Variants of a minibinder against a MerR family regulator

The starting design is a 70-residue minibinder with two helices, and the prediction cannot say with any confidence how it sits on its target, a MerR family transcriptional regulator from the Terrabacteria group. All structures and outcomes here are computed, and none has been checked by experiment.

The target, possibly one domain of the full protein: MNYTIGQLSEMMNISTYTLRYYEKEGLLPFVKRNSNGIRVFDESDFEFLHVIHCLKKTGMSIKEIRTFIDWTKEGDASIQKRHDMFLERKREVDKQIAELELYRECIEFKCGYYQKALEAGSEDVHRNSDGPESKMPLGNLTKFNNRRNP

The starting binder: PSLAELIEMLEDELEIARFFRRDIARLERKVAREGGPGAPPQSLADLASLRSDLRDASAQAGRTTAAILS

The two are predicted to dock like this:
């Protein structure tokens, strides 16, 4: 299935000038031109754009992403480099997930806290209570310091 | 969008604008060597496309800047 740059732009929600920038930076190495000289895109370009998006969102610069794309042109000779890069990206994503899980724990505690207050019609249900719905354990409160010191 | 997200968007938009500005300068020199207005139609079309992209990226950077300053 072949697509124009305008169709790709709509489907991926990426401006056409950004797509042309990506092509000129070498991030879309397999883009073809038809007999009229018009850019045509296929499913592999969608896959590259998806990977580019993931790499950008995990903190890679356009120059670093281009290095990865250049490695793909080397074929099997660069498989180890590409695998190592994605392992590092996975480690970075895993750190972000762990941090969000700590924040979710705090939010979940408050969700339960206020659910009980609503059921009781007052926060007084929590007054002088040390139960898990009223107080977050000290160990959970101190996890935030470990995250601030990577 | 948060302020941090707006700043990231602006940084991306400015990087893209700088890229097109450099590429326009290179293509302007190529078009001049090829005969200026008599250069190949593809070269002239490519230059027009780059200028349009710079205009669009610059306009978006301006909107992002206005959002930051509001």
């Amino acid at each position: 299935m072949n697509y124009t740059i305008g169709q790709l732009s709509e489907m991926m929600n990426i401006s056409t000038y950004t797509l042309r920038y990506y092509e000129k930076e070498g991030l879309l190495p397999f883009v073809k031109r038809n007999s009229n000289g018009i850019r045509v895109f296929d499913e592999s370009d969608f896959e590259f754009l998806h990977v580019i998006h993931c790499l950008k969102k995990t903190g890679m610069s356009i120059k670093e992403i281009r290095t990865f794309i250049d490695w793909t042109k080397e074929g099997d000779a660069s498989i180890q480099k590409r695998h190592d890069m994605f392992l590092e990206r996975k480690r970075e994503v895993d750190k972000q997930i762990a941090e969000l899980e700590l924040y979710r724990e705090c939010i979940e505690f408050k969700c339960g806290y206020y659910q009980k207050a609503l059921e009781a019609g007052s926060e007084d249900v929590h007054r002088n209570s040390d139960g898990p719905e009223s107080k977050m354990p000290l160990g959970n409160l101190t996890k935030f310091n470990n995250r601030r010191n990577p | 969008p948060s302020l941090a997200e707006l700043i990231e968007m602006l940084e991306d938009e400015l990087e893209i604008a700088r890229f097109f500005r450099r590429d326009i300068a290179r293509l302007e020199r190529k078009v001049a060597r090829e005969g200026g207005p008599g250069a190949p139609p593809q070269s002239l079309a490519d230059l027009a496309s780059l200028r349009s992209d710079l205009r669009d990226a610059s306009a978006q950077a301006g909107r992002t800047t206005a959002a930051i300053l509001s």

Each variant makes a single mutation in the binder and is compared with the running best, which at first is the starting design.

1. Putting valine in place of Asp23, on helix 1, is predicted to make binding weaker. The binder gives up a negative charge for a small hydrophobic group, but neither version docks convincingly, so no contact explains the loss.

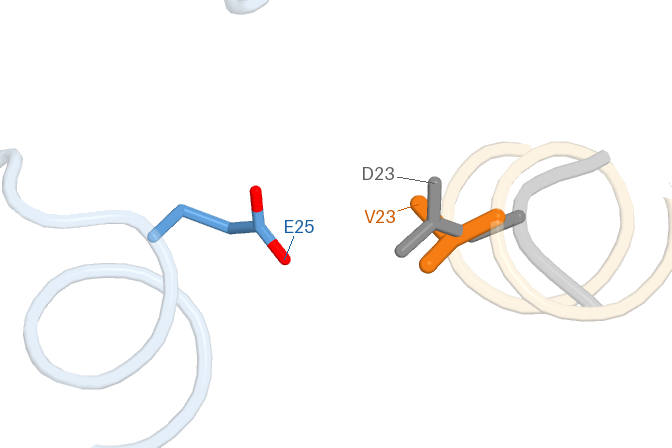
Valine in place of Asp23 near target Glu25, with the old binder laid onto the new pose, the old side chain gray, the new one orange and the target's residues blue. In every panel, a dashed line is a polar contact in that particular model; the text goes by what most predictions agree on, which may be fewer bonds.

2. Should the binder carry isoleucine in place of Gln60, on helix 2, its affinity is expected to fall. Trading a polar amide for a branched hydrocarbon leaves the placement uncertain, and the cause cannot be read from the structure.

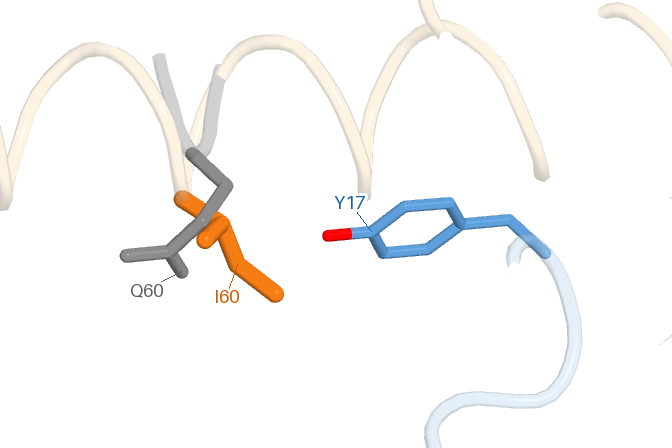
Isoleucine in place of Gln60, with target Tyr17.

3. With glutamine in place of Ala57, on helix 2, the binder's modelled hold loosens. The longer, polar side chain brings no reliable pose, so again there are no contacts to interpret.

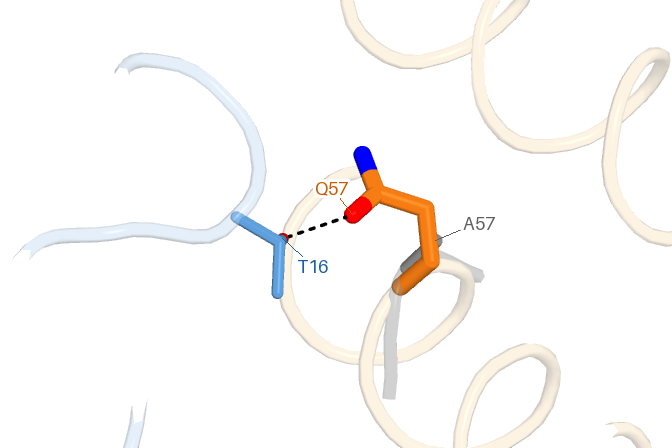
Glutamine in place of Ala57 near target Thr16, with the old binder laid onto the new pose.

4. Valine in place of Ala57 is predicted to be favorable for binding. The binder now takes up a definite position, with Val57 against target Tyr17. A compact hydrophobic group probably suits that aromatic ring, offering more surface than alanine without the length and polarity of glutamine. This variant becomes the running best.

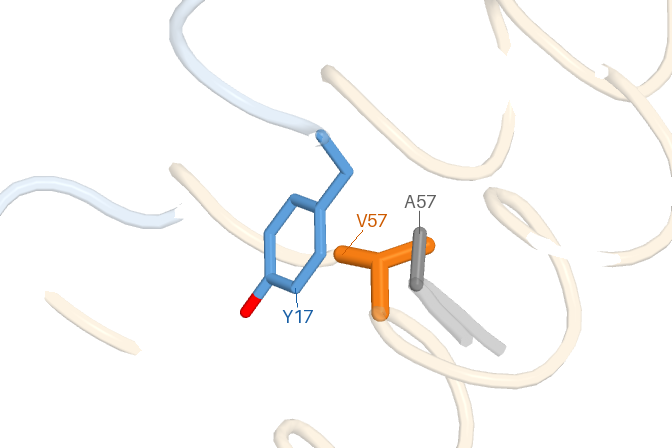
Valine in place of Ala57, with target Tyr17.

5. With tryptophan in place of Arg26, on helix 1, the computed interaction loses a great deal of strength against the running best. The arginine has no consistent partner on the target, yet the tryptophan variant no longer docks reliably. Direct contacts do not account for this.

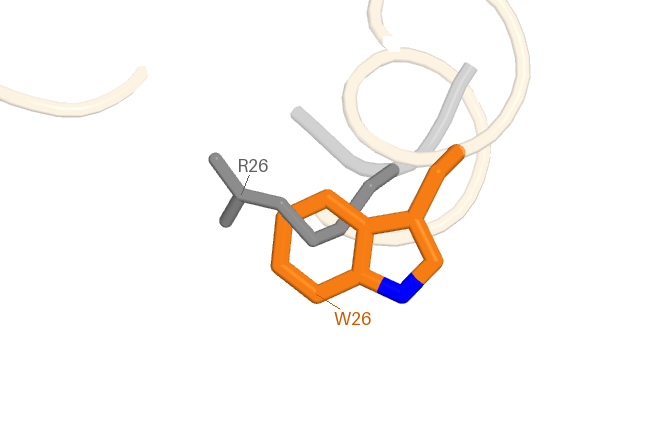
Tryptophan in place of Arg26, with no target residue close enough to draw.

6. What glutamate in place of Ser49 does to predicted binding is improve it. The serine, on helix 2, only grazes target Arg20, whereas the glutamate lies against it and forms salt bridges with both it and target Arg39. Binder Ile16 also gains contact with target Tyr17. Longer reach and a complementary charge are the likely reasons, and Glu49 joins Val57 in the running best.

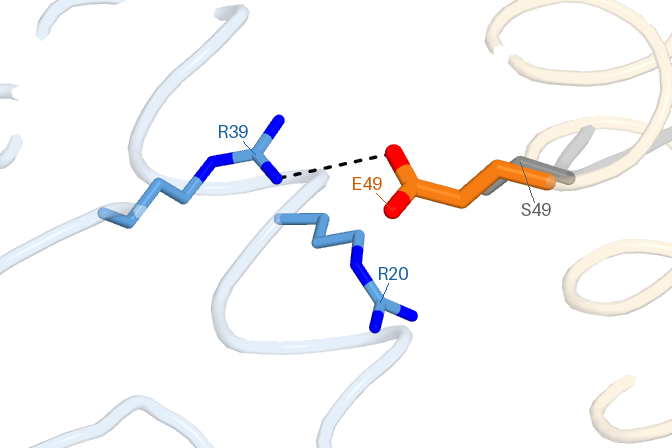
Glutamate in place of Ser49, with target Arg20 and Arg39.

7. Introducing glutamate in place of Asp53, on helix 2, is expected to make binding much weaker. The aspartate rests against target Tyr17 and Arg20 and forms a salt bridge with the arginine; with glutamate, the whole placement becomes doubtful. Since the charge is unchanged, the extra methylene is presumably more than this site can accommodate.

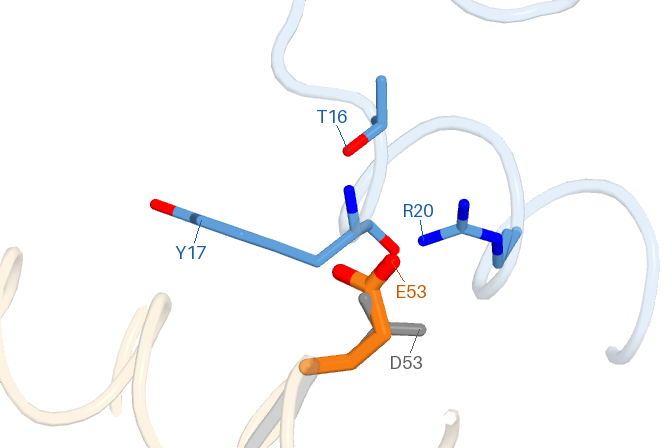
Glutamate in place of Asp53, with the variant laid onto the earlier design's pose beside target Thr16, Tyr17 and Arg20.

8. Should the binder carry phenylalanine in place of Glu49, its predicted affinity falls. The salt bridges to target Arg20 and Arg39 disappear, the ring finds no lasting contact, and binder Ile16 comes away from target Tyr17. This supports the idea that charge, more than size, makes glutamate useful here.

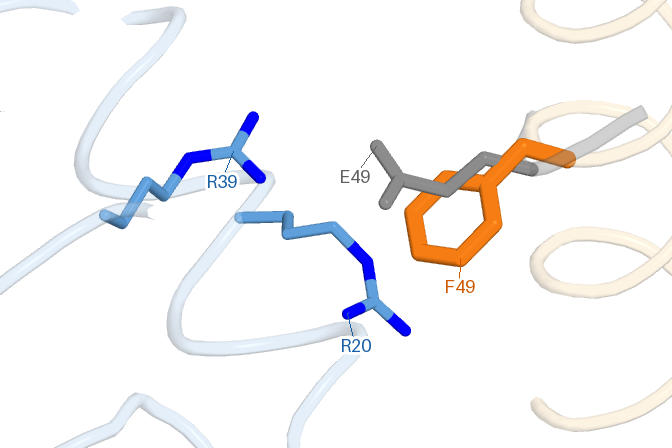
Phenylalanine in place of Glu49, with target Arg20 and Arg39.

9. Provided lysine stands in place of Ile16, on helix 1, the binder's hold is expected to loosen. Both side chains touch target Tyr17, Thr18 and Tyr21, so the contacts alone give no reason. Possibly a flexible, charged residue pays a price for sitting where a hydrophobic one is comfortable.

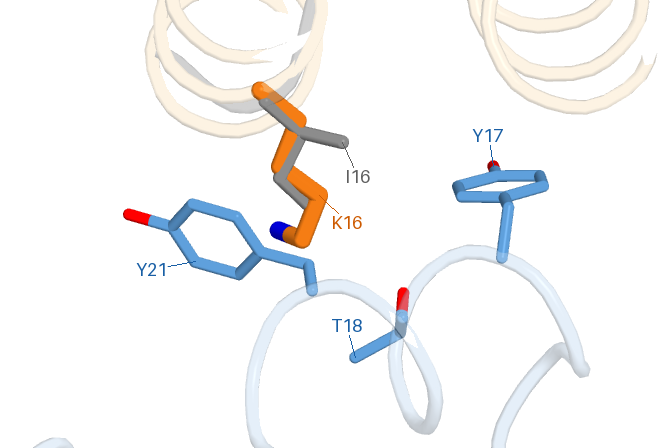
Lysine in place of Ile16, with target Tyr17, Thr18 and Tyr21.

10. Proline in place of Asp53 is strongly unfavorable for modelled binding. Proline still meets target Tyr17 and Arg20, but the salt bridge is gone, and new contacts from binder Phe20 to target Arg20 and from binder Gln60 to target Tyr17 do not compensate. Proline may also strain the helix. Taken with the glutamate result, this suggests that both the charge and the short reach of aspartate matter.

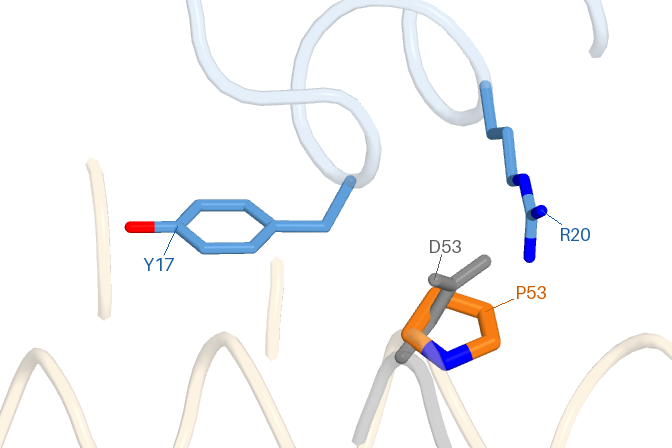
Proline in place of Asp53, with target Tyr17 and Arg20.

11. The interaction made with valine in place of Ile16 is predicted to lose much of the running best's strength. Isoleucine spans target Tyr17, Thr18 and Tyr21, while valine, one carbon smaller, reaches only Tyr21. Filling this space appears important, which would also explain why the longer lysine costs less.

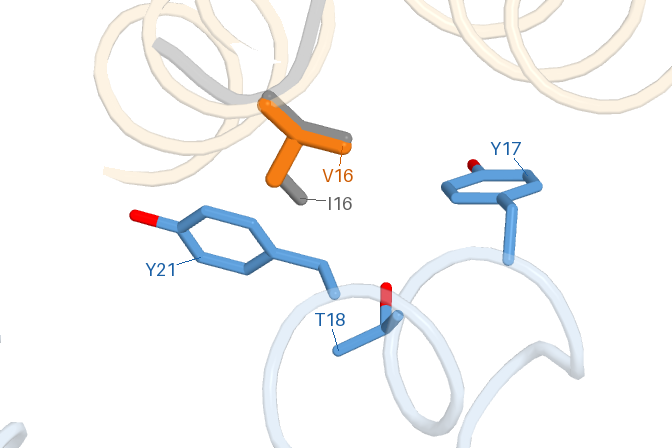
Valine in place of Ile16, with target Tyr17, Thr18 and Tyr21.

12. What methionine in place of Phe20 does to computed binding is reduce it sharply. From helix 1, the phenylalanine lies against target Tyr17 and Tyr21; methionine keeps only Tyr17. A thin, flexible chain is probably a poor substitute for a broad ring that engages both tyrosines.

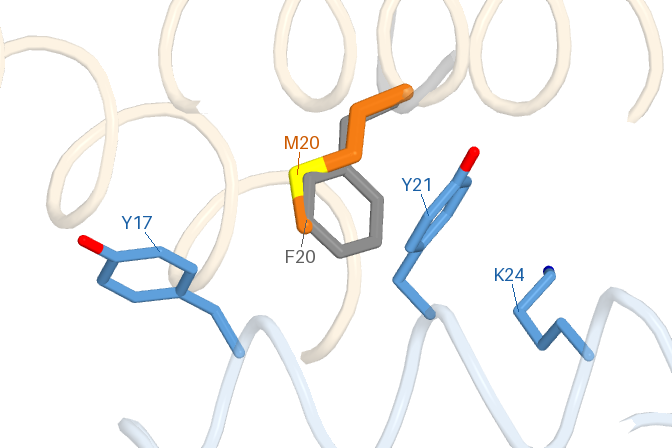
Methionine in place of Phe20, with target Tyr17, Tyr21 and Lys24.

13. Putting serine in place of Leu50, on helix 2, is predicted to make binding much tighter. Leucine simply leans on target Lys24, whereas serine makes a hydrogen bond to it. The lysine's charged tip plausibly prefers a small polar neighbor to a bulky hydrocarbon. Ser50 is carried forward with Glu49 and Val57.

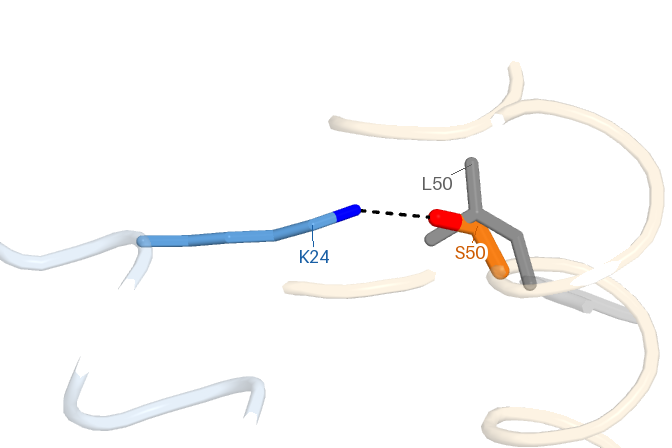
Serine in place of Leu50, with target Lys24.

14. Should the binder carry valine in place of Phe19, on helix 1, its modelled affinity drops. The ring covers target Tyr21, Lys24 and Glu25, and valine misses Glu25. Other contacts shift too: binder Phe20 and Asp23 settle against target Lys24, and binder Arg22 pairs with target Glu25. Meanwhile the binder loses its Glu8 salt bridge to target Lys57, its Glu15 hydrogen bond to target Tyr21 and its Ile16 contact with target Thr18. The large ring may therefore help seat the whole helix.

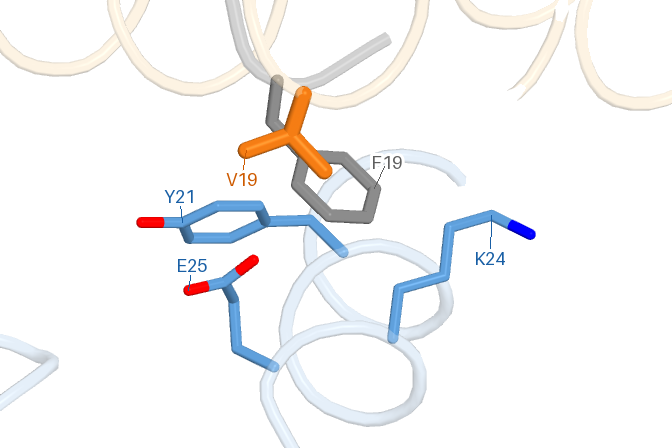
Valine in place of Phe19, with target Tyr21, Lys24 and Glu25.

15. With glutamate in place of Leu27, on helix 1, the binder's predicted hold stays about the same. Leucine only brushes target Lys24; glutamate forms a salt bridge with it, and binder Phe20 also comes into contact with that lysine. Perhaps the bridge adds little because the lysine already has polar partners in binder Asp23 and Ser50. The running best keeps Leu27.

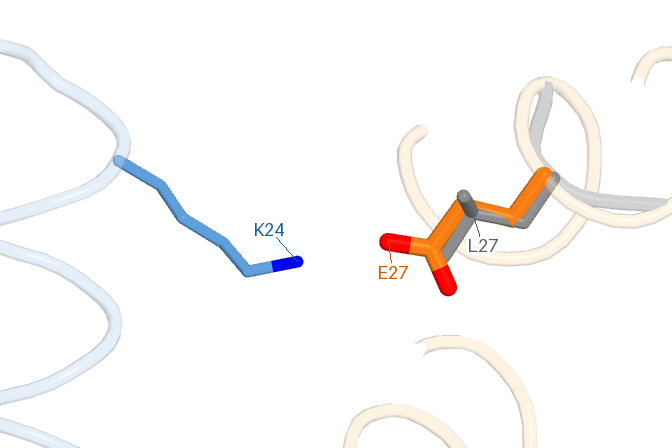
Glutamate in place of Leu27, with target Lys24.

16. Arginine in place of Ala4 is essentially neutral for computed binding. Neither side chain engages the target consistently from this early position on helix 1, which fits the lack of effect. The mutation is not kept.

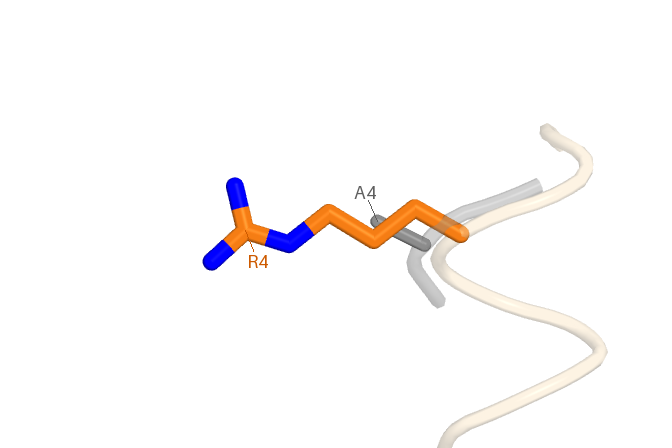
Arginine in place of Ala4, with no target residue near enough to show.

17. With aspartate in place of Phe20, the modelled interaction loses strength against the running best. By now the ring touches target Tyr17, Arg20 and Tyr21, and aspartate holds on to none of them, despite the arginine's opposite charge. As with methionine, the missing aromatic surface is the likely cause.

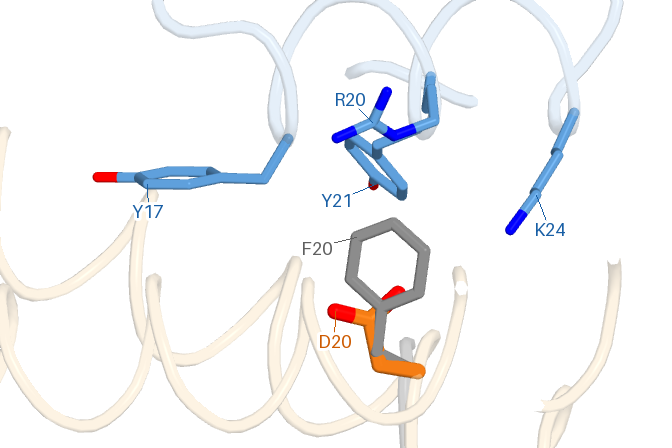
Aspartate in place of Phe20, with target Tyr17, Arg20, Tyr21 and Lys24.

18. The effect of tyrosine in place of Val57 is to reduce predicted binding greatly. Valine sits against target Tyr17, but with tyrosine the binder has no dependable placement. The ring is probably too large for the space.

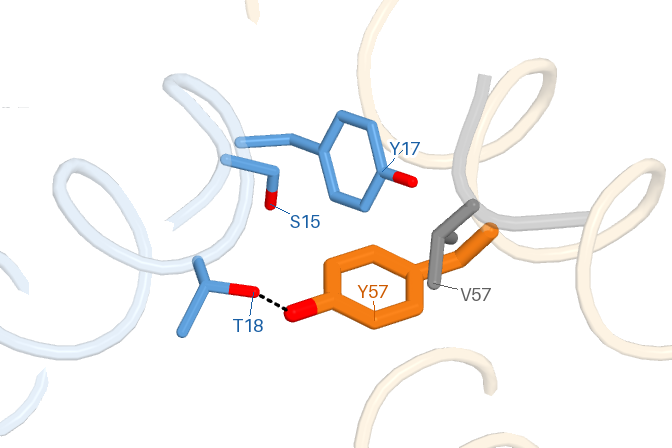
Tyrosine in place of Val57, with target Ser15, Tyr17 and Thr18.

19. Introducing methionine in place of Val57 is expected to make binding far weaker. Methionine still touches target Tyr17, but binder Ile16 loses that same tyrosine, and binder Glu15 no longer lies against target Tyr21. A longer side chain on helix 2 seems to disturb the fit of helix 1.

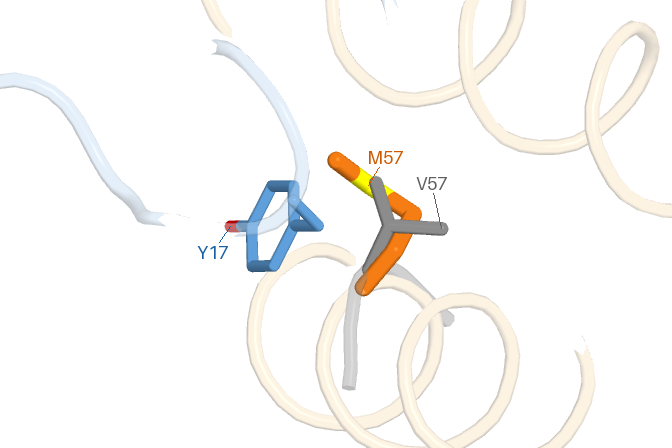
Methionine in place of Val57, with target Tyr17.

The best design overall is variant 13, which combines Glu49, Ser50 and Val57. It is predicted to bind far better than the start, and its interface is modelled with confidence.

Its sequence: PSLAELIEMLEDELEIARFFRRDIARLERKVAREGGPGAPPQSLADLAESRSDLRDVSAQAGRTTAAILS

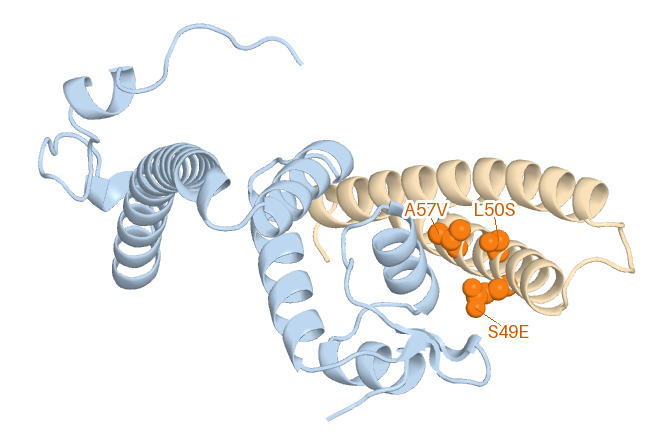
The final complex, with the target pale blue, the binder pale orange and the side chains that differ from the start as orange spheres.

The predictions favor a binder that covers target Tyr17 and Tyr21 with closely fitted hydrophobic side chains. On helix 1, that means isoleucine at 16 and phenylalanines at 19 and 20; on helix 2, a compact valine at 57. Binder Glu15 adds a hydrogen bond to target Tyr21, and binder Asp56 rests on target Tyr17, although neither is varied here.

Around that patch, they favor acidic or small polar partners for the target's basic residues: glutamate at 49 for target Arg20 and Arg39, the shorter aspartate at 53 for target Arg20, and serine at 50 with aspartate at 23 for target Lys24. Binder Glu8 and Asp12, also untested, pair with target Lys57 and Lys56 respectively.

The changes to avoid, by these predictions, are shortening or charging binder position 16, removing the rings at 19 and 20, placing hydrophobic residues at 23, 49 or 50, putting glutamate or proline at 53, and putting anything long or bulky at 57. Tryptophan at 26 is also disfavored, for unclear reasons, while the charges added at 4 and 27 bring no expected gain.